User: The target is a ferrous iron transporter FeoA-like domain-containing protein from Verrucomicrobiota, and the binder is an antibody Fv.

Target sequence: MSPQPDLPTTLRKAQIGENLQLLQLDGEPAFCQRLREMGLCESVCLRKVSDGACLICLVRGVRLALSRRLADKIIVTSHSTNGAV

Starting design: VH: EVQLQESGPSLVKPSQTLSLTCSVTGDSVTGDYRSWIRKFPGNKLEYMGYIDRNGGTYYHPSLKSRISITRDTSKNQYYLQLNSVTTEDTATYYCASIQTAVWGAGTTVTVSS VL: DIVLTQSPATLSVTPGDSVSLSCRASQSIRFYLHWYQQKSHESPRLLIKYVNLLDSGIPSRFSGSGSGTDFTLSINSVETEDFGMYFCQQDKTKPWTFGGGTKLEIK

Predicted complex (target, then binder):
């Protein structure tokens, strides 16, 4: 049993309820800029709330609904030391 | 669809300044971190520095006294200036974008008298 | 500076072989390790970011593993277009550094 350290993943693949930190936005430049304007910028802390018809995440107290395609382009780590988003 | 292209001299004399241009298409030059990387003879790569989206710069400590990275948003270009070159600065120079990981084709610069 | 040591320096294989390329960091870089491919007369191409995340359009025969100081790039069933140079790169600690490369060549 060799623990793998927390490796980055996409927001789509992250576990529900997990506290996350945004590492990188993947995708076209204009698309990434729109995400930053919504508050999904590098280093921000967020929590994945649900993964149904759309993905819901909590960012600085605000719930955001994201498509699965958008969530595939958001690279996160599962080790946020904040605890609040 | 983002493309980068280096241009500049292929031969520079020692003690002169090496000046290179990177032309950006498919994105604004302010839309990513824009960097310069060089590859020495023998396949050693060195990350020289970058200019961030807000115009802030980072330089490799060994180059800090003689390197400058600037940009011109109206031409959609960014630039490398390396002062007081020696034969040890002979390399292939690449411009590259950090977030998109797009690289130019590279331009080989020889420093020789 | 963080030194990335790649081994072996050269790896000679036949198409269809599976291979592993090593990158070892002089101190922990956690998961801030990326892999690039550079074929002759081409610029480097990002293959894998953050240890194991394939970049868009990269074939699934490429994979990455490791953490901390020891990292591996694996190619399952090497194809003829895979021959060339492979570099690891870290962006955990400035100055950001590259490994010395591994040349993958036809046997």
């Amino acid at each position: 049993m060799s623990p793998q350290p927390d490796l980055p993943t996409t927001l789509r693949k992250a576990q529900i309820g997990e506290n996350l930190q945004l590492l990188q936005l993947d995708g076209e430049p204009a698309f990434c800029q729109r995400l930053r304007e919504m508050g999904l910028c590098e280093s921000v802390c967020l929590r994945k709330v649900s993964d149904g018809a759309c993905l819901i995440c909590l960012v600085r107290g605000v719930r955001l609904a994201l498509s699965r395609r958008l969530a595939d382009k958001i690279i996160v780590t599962s080790h946020s030391t904040n605890g609040a988003v | 669809e983002v493309q980068l292209q280096e241009s500049g001299p292929s031969l520079v004399k020692p003690s002169q300044t090496l000046s290179l241009t990177c032309s950006v298409t498919g994105d604004s030059v302010t839309g990513d971190y824009r960097s310069w990387i060089r590859k020495f003879p023998g396949n050693k790569l060195e990350y020289m520095g970058y200019i961030d989206r807000n115009g802030g710069t980072y330089y490799h400590p060994s180059l800090k006294s003689r390197i400058s990275i600037t940009r011109d948003t109206s031409k959609n270009q960014y630039y490398l200036q390396l002062n007081s070159v020696t034969t040890e600065d002979t390399a292939t120079y690449y411009c590259a974008s950090i977030q998109t990981a797009v690289w130019g084709a590279g331009t080989t610069v020889t420093v020789s008298s | 500076d963080i030194v990335l040591t790649q081994s072996p320096a050269t790896l000679s294989v036949t198409p269809g072989d599976s291979v592993s390329l090593s990158c070892r960091a002089s101190q922990s870089i956690r998961f801030y390790l990326h892999w690039y491919q550079q074929k002759s007369h081409e610029s480097p191409r990002l293959l894998i970011k953050y240890v194991n995340l394939l970049d868009s359009g990269i074939p699934s025969r490429f994979s990455g593993s490791g953490s901390g100081t020891d990292f591996t790039l694996s190619i399952n069933s090497v194809e003829t277009e895979d021959f060339g140079m492979y570099f690891c790169q870290q962006d955990k600690t400035k100055p950001w550094t590259f490994g010395g490369g591994t040349k993958l060549e036809i046997k």

How does this design sit on the target?

Advisor: It has no reliably predicted placement, so no starting contacts can be assigned. Every structure here is modeled, and every binding effect is a prediction rather than a measurement. Numbering runs sequentially along each chain, with binder residues marked heavy or light. Each mutant is compared with the baseline, the best design so far.

User: Does heavy R53E with light F31Y tend to improve or spoil binding?

Advisor: It tends to spoil predicted binding. The swaps reverse a charge in heavy CDR2 and add a hydroxyl to a ring in light CDR1. Neither design settles on the target, so contacts offer no explanation.

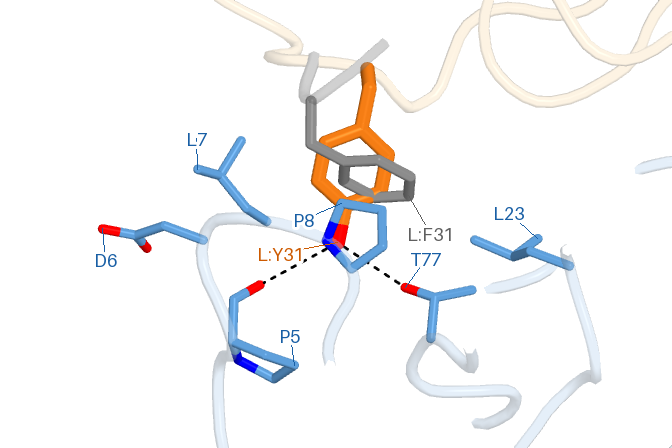
Light F31Y, with the old side chain gray, the new one orange, and target residues including L7, P8 and L23 blue. These views use one predicted model apiece and draw its polar contacts as dashes; the text counts only contacts that most of the models share.

User: What happens to binding with light Y50E?

Advisor: It is predicted to go down. An aromatic ring in light CDR2 becomes an acid, with placement uncertain before and after.

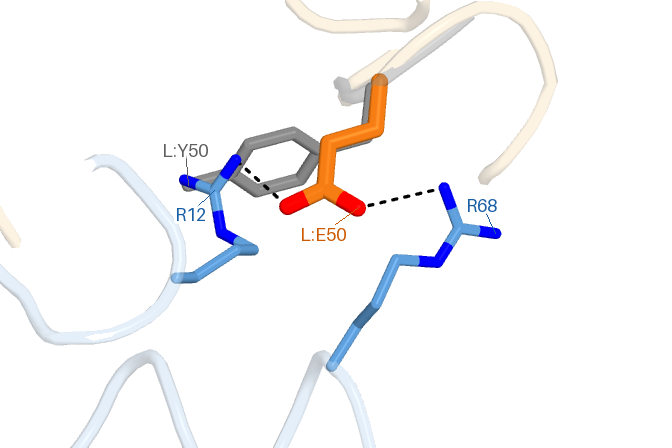
Light Y50E beside target R12 and R68, with the old binder laid onto the new pose.

User: Rate heavy D27E: helps, hurts, or neutral?

Advisor: Hurts, by prediction. This heavy CDR1 acid keeps its charge and grows by a methylene, but there is still no dependable interface to interpret.

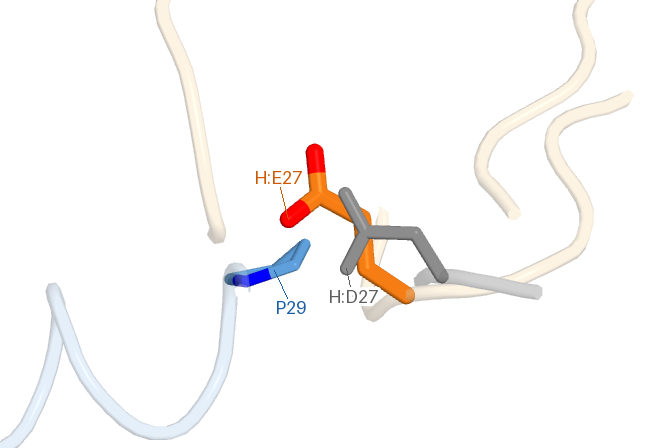
Heavy D27E beside target P29.

User: Does heavy R53A with light N52D improve binding over the baseline?

Advisor: No, computed binding declines. Heavy CDR2 loses a positive charge and light CDR2 gains a negative one. The placement stays unresolved, and the starting design remains the baseline.

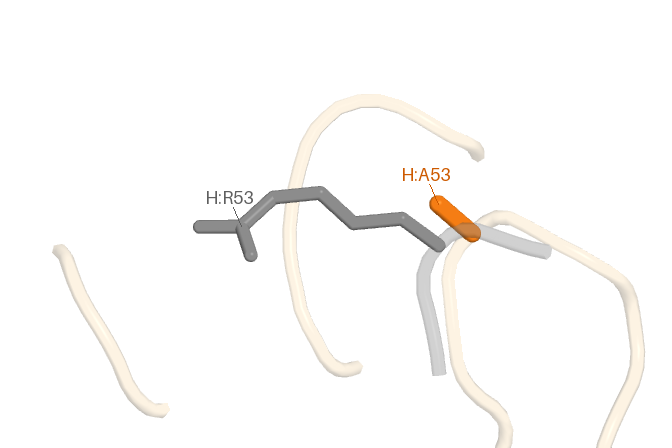
Heavy R53A, with the old binder laid onto the new pose and no target residue near enough to draw.

User: Is the mutant with heavy G31N and light F31W a stronger binder?

Advisor: Yes, it is predicted to be stronger, and it becomes the baseline. A defined pose now appears. Light W31 lies against target D6, L7, P8, L23 and T77 and hydrogen-bonds to the D6 backbone. Heavy N31, in CDR1, only grazes target Q33 and R36.

Tryptophan offers a broader ring than phenylalanine, plus a hydrogen-bond donor, which plausibly suits this largely nonpolar patch. The swaps arrive together, though, so neither earns sole credit.

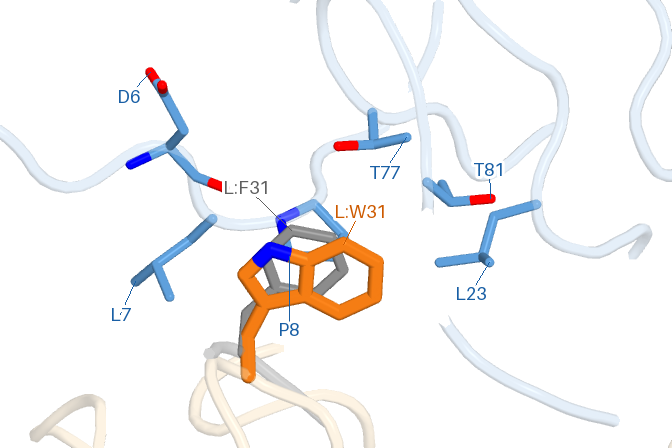
Light F31W among target D6, L7, P8, L23 and T77.

User: Does light W31S with light Y50R improve or spoil binding?

Advisor: It spoils predicted binding badly, and the defined pose is lost. In the baseline, light W31 covers its patch while light Y50 rests against target P8, L23 and I75. Serine is small and arginine charged, so the pair probably strips away much of that nonpolar fit.

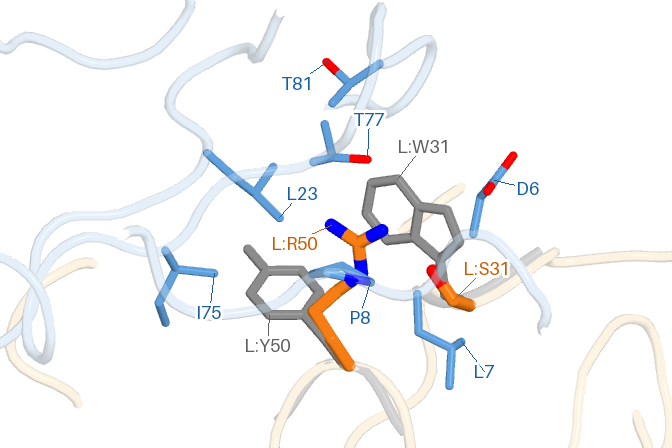
Light W31S and Y50R laid onto the baseline pose, near target L7, P8, L23 and I75.

User: What happens with heavy D27K and heavy Y33L?

Advisor: Predicted binding drops sharply, leaving no trustworthy pose. Both positions are in heavy CDR1, where D27 touches target P29 and Y33 makes no consistent target contact. The charge reversal, a change in loop shape, or both could be responsible.

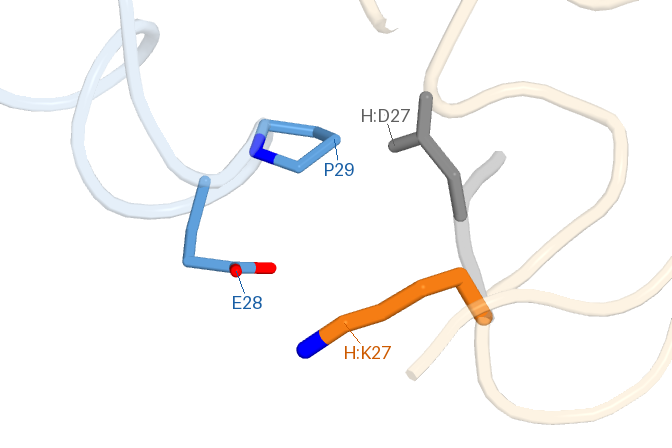
Heavy D27K near target E28 and P29.

User: How do heavy Y50L and heavy R53Y rate together?

Advisor: Neutral in the predictions, so neither CDR2 swap is kept. Heavy position 50 has no lasting target contact either way. Heavy R53 forms a salt bridge with target E42 but lies against the likewise positive target R36. Tyrosine gives up both charge interactions and leans on target Q33 and R36.

Elsewhere, heavy N31 gains contact with target P29 as heavy V2 loses it, and heavy Q99 gains a hydrogen bond to the target L25 backbone. The gains and losses may cancel.

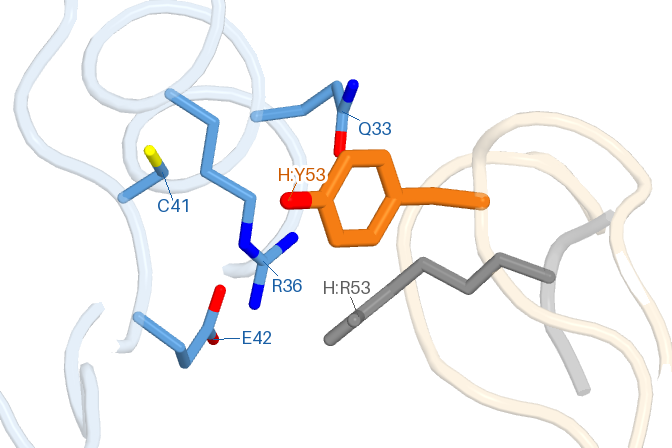
Heavy R53Y near target Q33, R36 and E42.

User: Does heavy N31E improve on the baseline?

Advisor: No, modeled binding declines and the pose becomes uncertain. An acid near target R36 might look attractive, but the asparagine only brushes that residue and target Q33. Such faint contacts don't explain the loss.

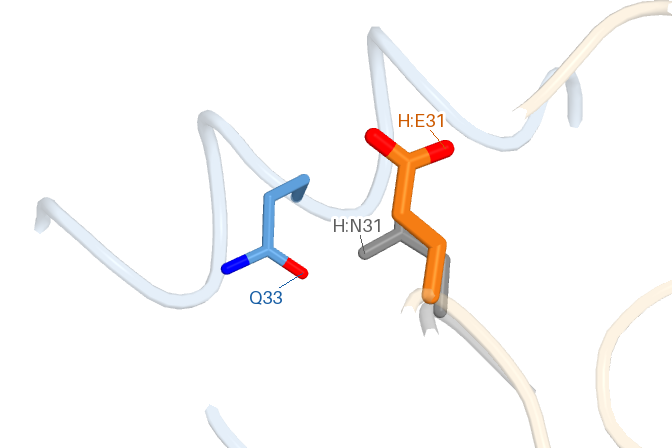
Heavy N31E laid onto the baseline pose, near target Q33.

User: Is the mutant with heavy D27I and light K49R stronger?

Advisor: No, it is predicted to be far weaker, with no settled placement. In the baseline, heavy D27 meets target P29, while the framework residue light K49 salt-bridges to target D26 and touches target I75. Arginine keeps the charge with a bulkier tip, and isoleucine removes an acid. Either could upset the fit.

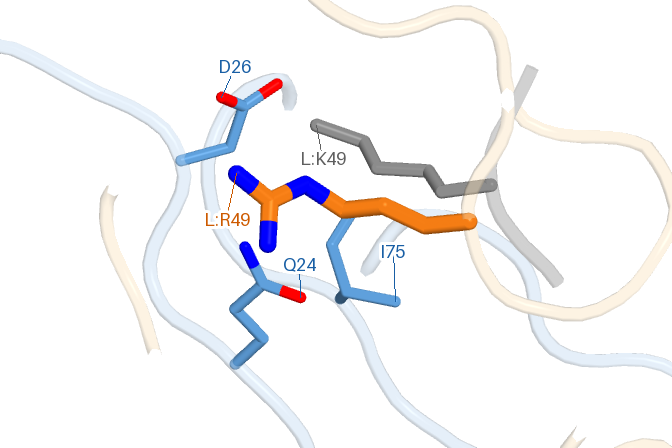
Light K49R near target Q24, D26 and I75.

User: Does light L53R tend to improve or spoil binding?

Advisor: It spoils computed binding severely. This light CDR2 leucine nestles against target P8 and I75, and with arginine no clear pose remains. A long, charged side chain probably suits those nonpolar neighbors poorly.

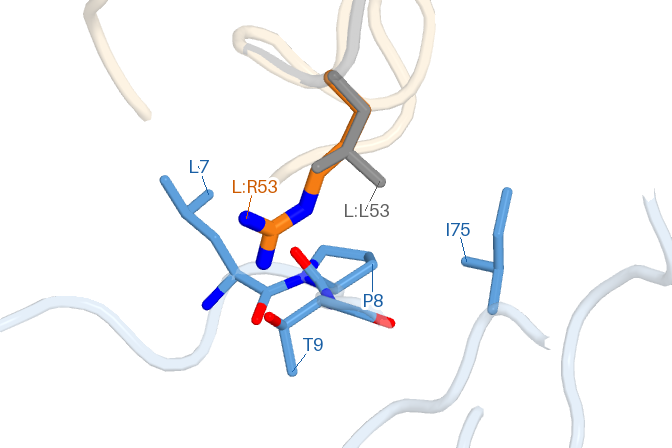
Light L53R laid onto the baseline pose, near target P8, T9 and I75.

User: What happens with light K49S and light Y50R?

Advisor: Binding is expected to fall steeply, and the mutant cannot be placed reliably. Serine cannot reproduce the lysine's salt bridge to target D26, and arginine replaces the ring lying on target P8, L23 and I75. Moving the positive charge one position along apparently does not compensate.

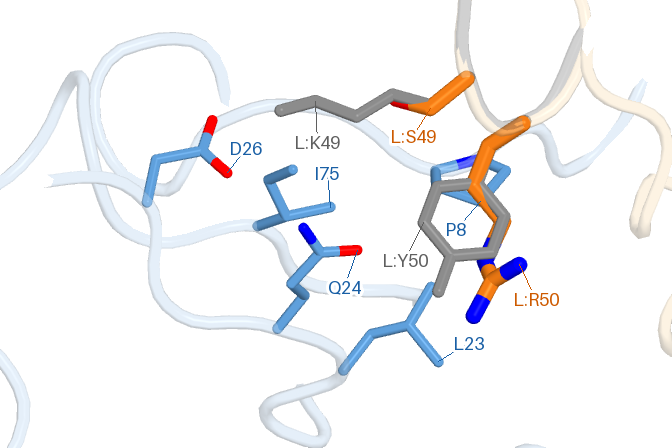
Light K49S and Y50R laid onto the baseline pose, near target P8, L23, D26 and I75.

User: Rate light N52H: helps, hurts, or neutral?

Advisor: Helps, by prediction, and it joins the baseline. The asparagine in light CDR2 only skims target L7 and P8. Histidine sits against L7 and hydrogen-bonds to the P8 backbone. Its polar ring likely suits a target loop that offers both a nonpolar side chain and an available carbonyl.

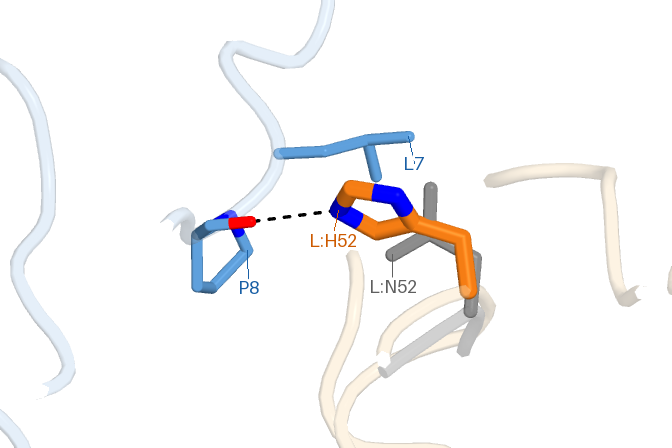
Light N52H beside target L7 and P8.

User: Does heavy R53Y alone improve on this baseline?

Advisor: No, predicted binding declines. The salt bridge to target E42 becomes a hydrogen bond, which may cost more than is gained by easing repulsion from target R36. The same swap is neutral alongside heavy Y50L on the previous baseline, so context seems to matter.

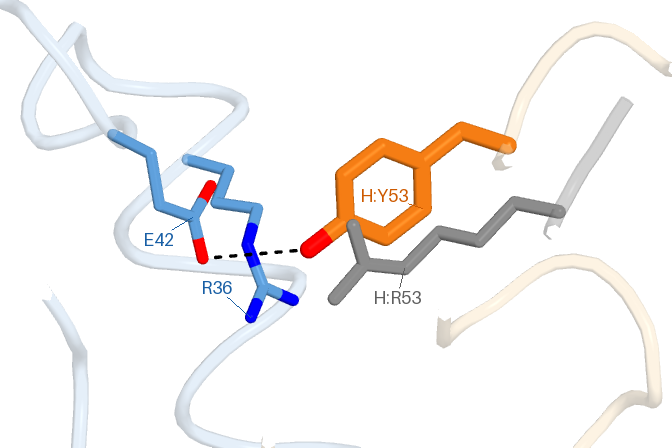
Heavy R53Y near target R36 and E42.

User: Is the mutant with heavy D27S and heavy R53L stronger?

Advisor: No, it is modeled as weaker. Serine scarcely reaches target P29, which the aspartate rests against. Leucine avoids the repulsion from target R36 but loses the bridge to target E42 and finds no regular partner. Either lost contact could contribute.

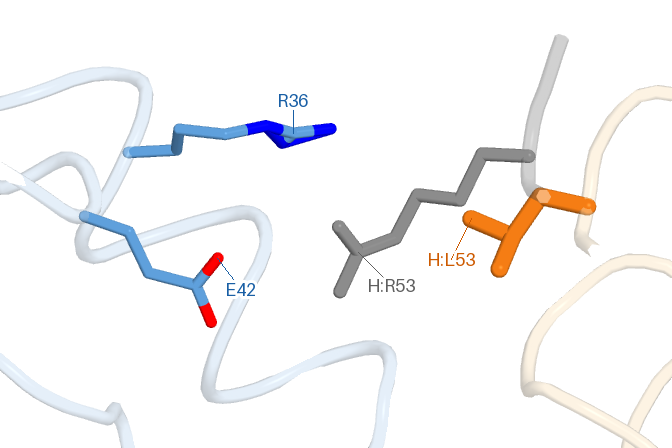
Heavy R53L near target R36 and E42.

User: Does heavy D27E with light L53I improve or spoil binding?

Advisor: It spoils predicted binding greatly, although both swaps are conservative. Heavy E27 still meets target P29, and light I53 still meets target P8, T9 and I75, so the contacts don't explain it. Heavy D27E also fares worse in the starting design, but its share here is unknown.

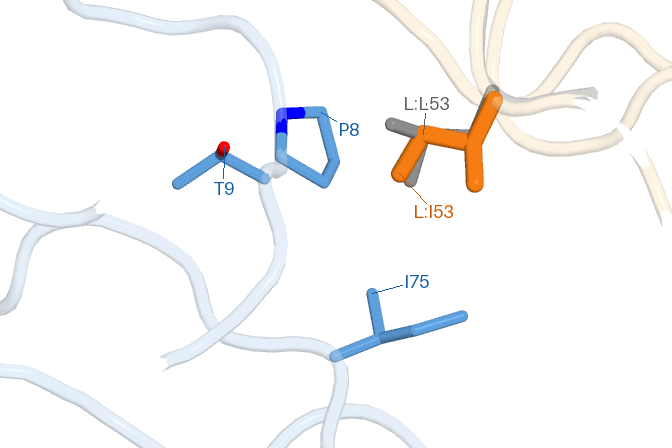
Light L53I beside target P8, T9 and I75.

User: What happens with heavy Y33S and heavy R34W?

Advisor: Predicted binding rises greatly, and both swaps enter the baseline. Neither heavy CDR1 position holds a target contact before or after. Instead, heavy V2 trades its contact with target P29 for a backbone hydrogen bond to target E28. Heavy D27 gains a hydrogen bond to the target A30 backbone, though it also nears the negative E28, and heavy R53 loses its bridge to target E42.

The effect looks indirect, perhaps a reshaping of the loop, and cannot be assigned to either swap alone.

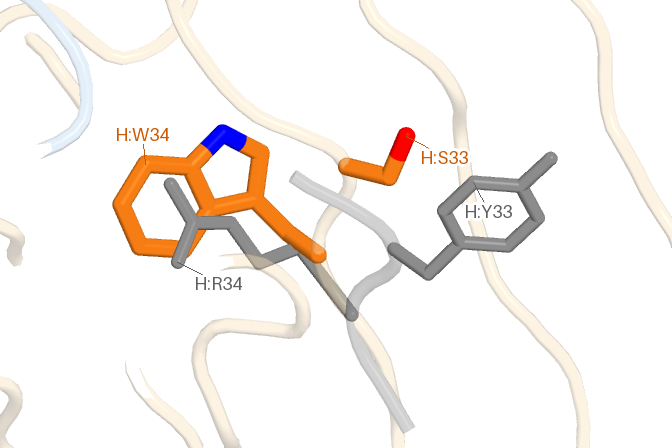
Heavy Y33S and R34W, with no target residue near enough to draw.

User: How does light Y50F rate?

Advisor: Neutral in the predictions, so tyrosine stays. Both rings lie against target P8, L23, Q24 and I75, and only the hydrogen bond to Q24 disappears. The ring seems to matter more than its hydroxyl, consistent with the poorer mutants carrying glutamate or arginine here.

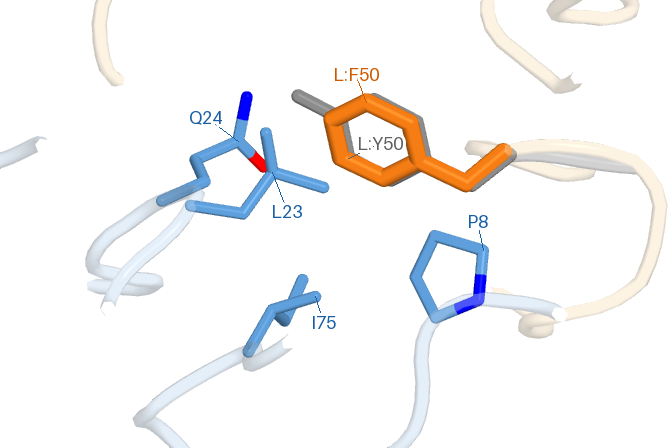
Light Y50F among target P8, L23, Q24 and I75.

User: Which design is best overall?

Advisor: The one carrying heavy G31N, Y33S and R34W with light F31W and N52H. It has a confidently modeled interface and is predicted to bind far better than the start.

Final design: VH: EVQLQESGPSLVKPSQTLSLTCSVTGDSVTNDSWSWIRKFPGNKLEYMGYIDRNGGTYYHPSLKSRISITRDTSKNQYYLQLNSVTTEDTATYYCASIQTAVWGAGTTVTVSS VL: DIVLTQSPATLSVTPGDSVSLSCRASQSIRWYLHWYQQKSHESPRLLIKYVHLLDSGIPSRFSGSGSGTDFTLSINSVETEDFGMYFCQQDKTKPWTFGGGTKLEIK

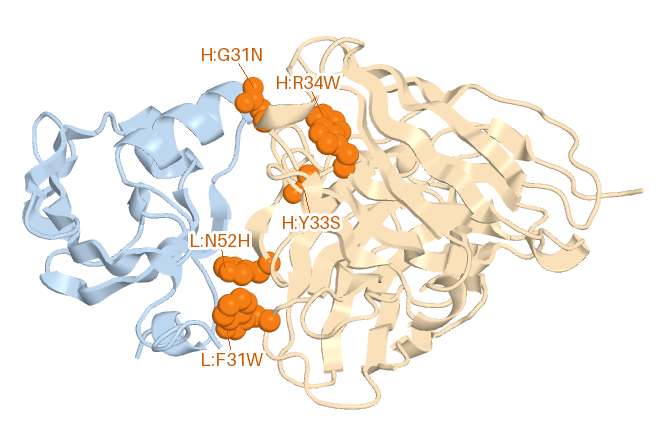
The whole final complex, with the target pale blue, the binder pale orange, and side chains that differ from the start as orange spheres.

User: What does this target want from a binder?

Advisor: The predictions favor light-chain rings and nonpolar side chains over target L7, P8, L23 and I75. That means tryptophan at light 31, tyrosine or phenylalanine at light 50, and leucine at light 53. Histidine at light 52 adds a hydrogen bond to the target backbone, and lysine at light 49 pairs with target D26.

The favored heavy-chain surface is more polar. Heavy D27, N31, D32, Q99 and T100 surround target P29. Heavy Q99 hydrogen-bonds to target R36 and the target L25 backbone, and heavy R53 to target Q33, while the bridge to target E42 appears dispensable. Heavy S33 and W34 are favored as a pair, apparently as indirect support.

The predictions argue against charged side chains at light 50 and 53 and glutamate at heavy 31. Every mutant replacing heavy D27 or light K49 also fares worse, though most carry a second swap, so even conservative changes there deserve caution.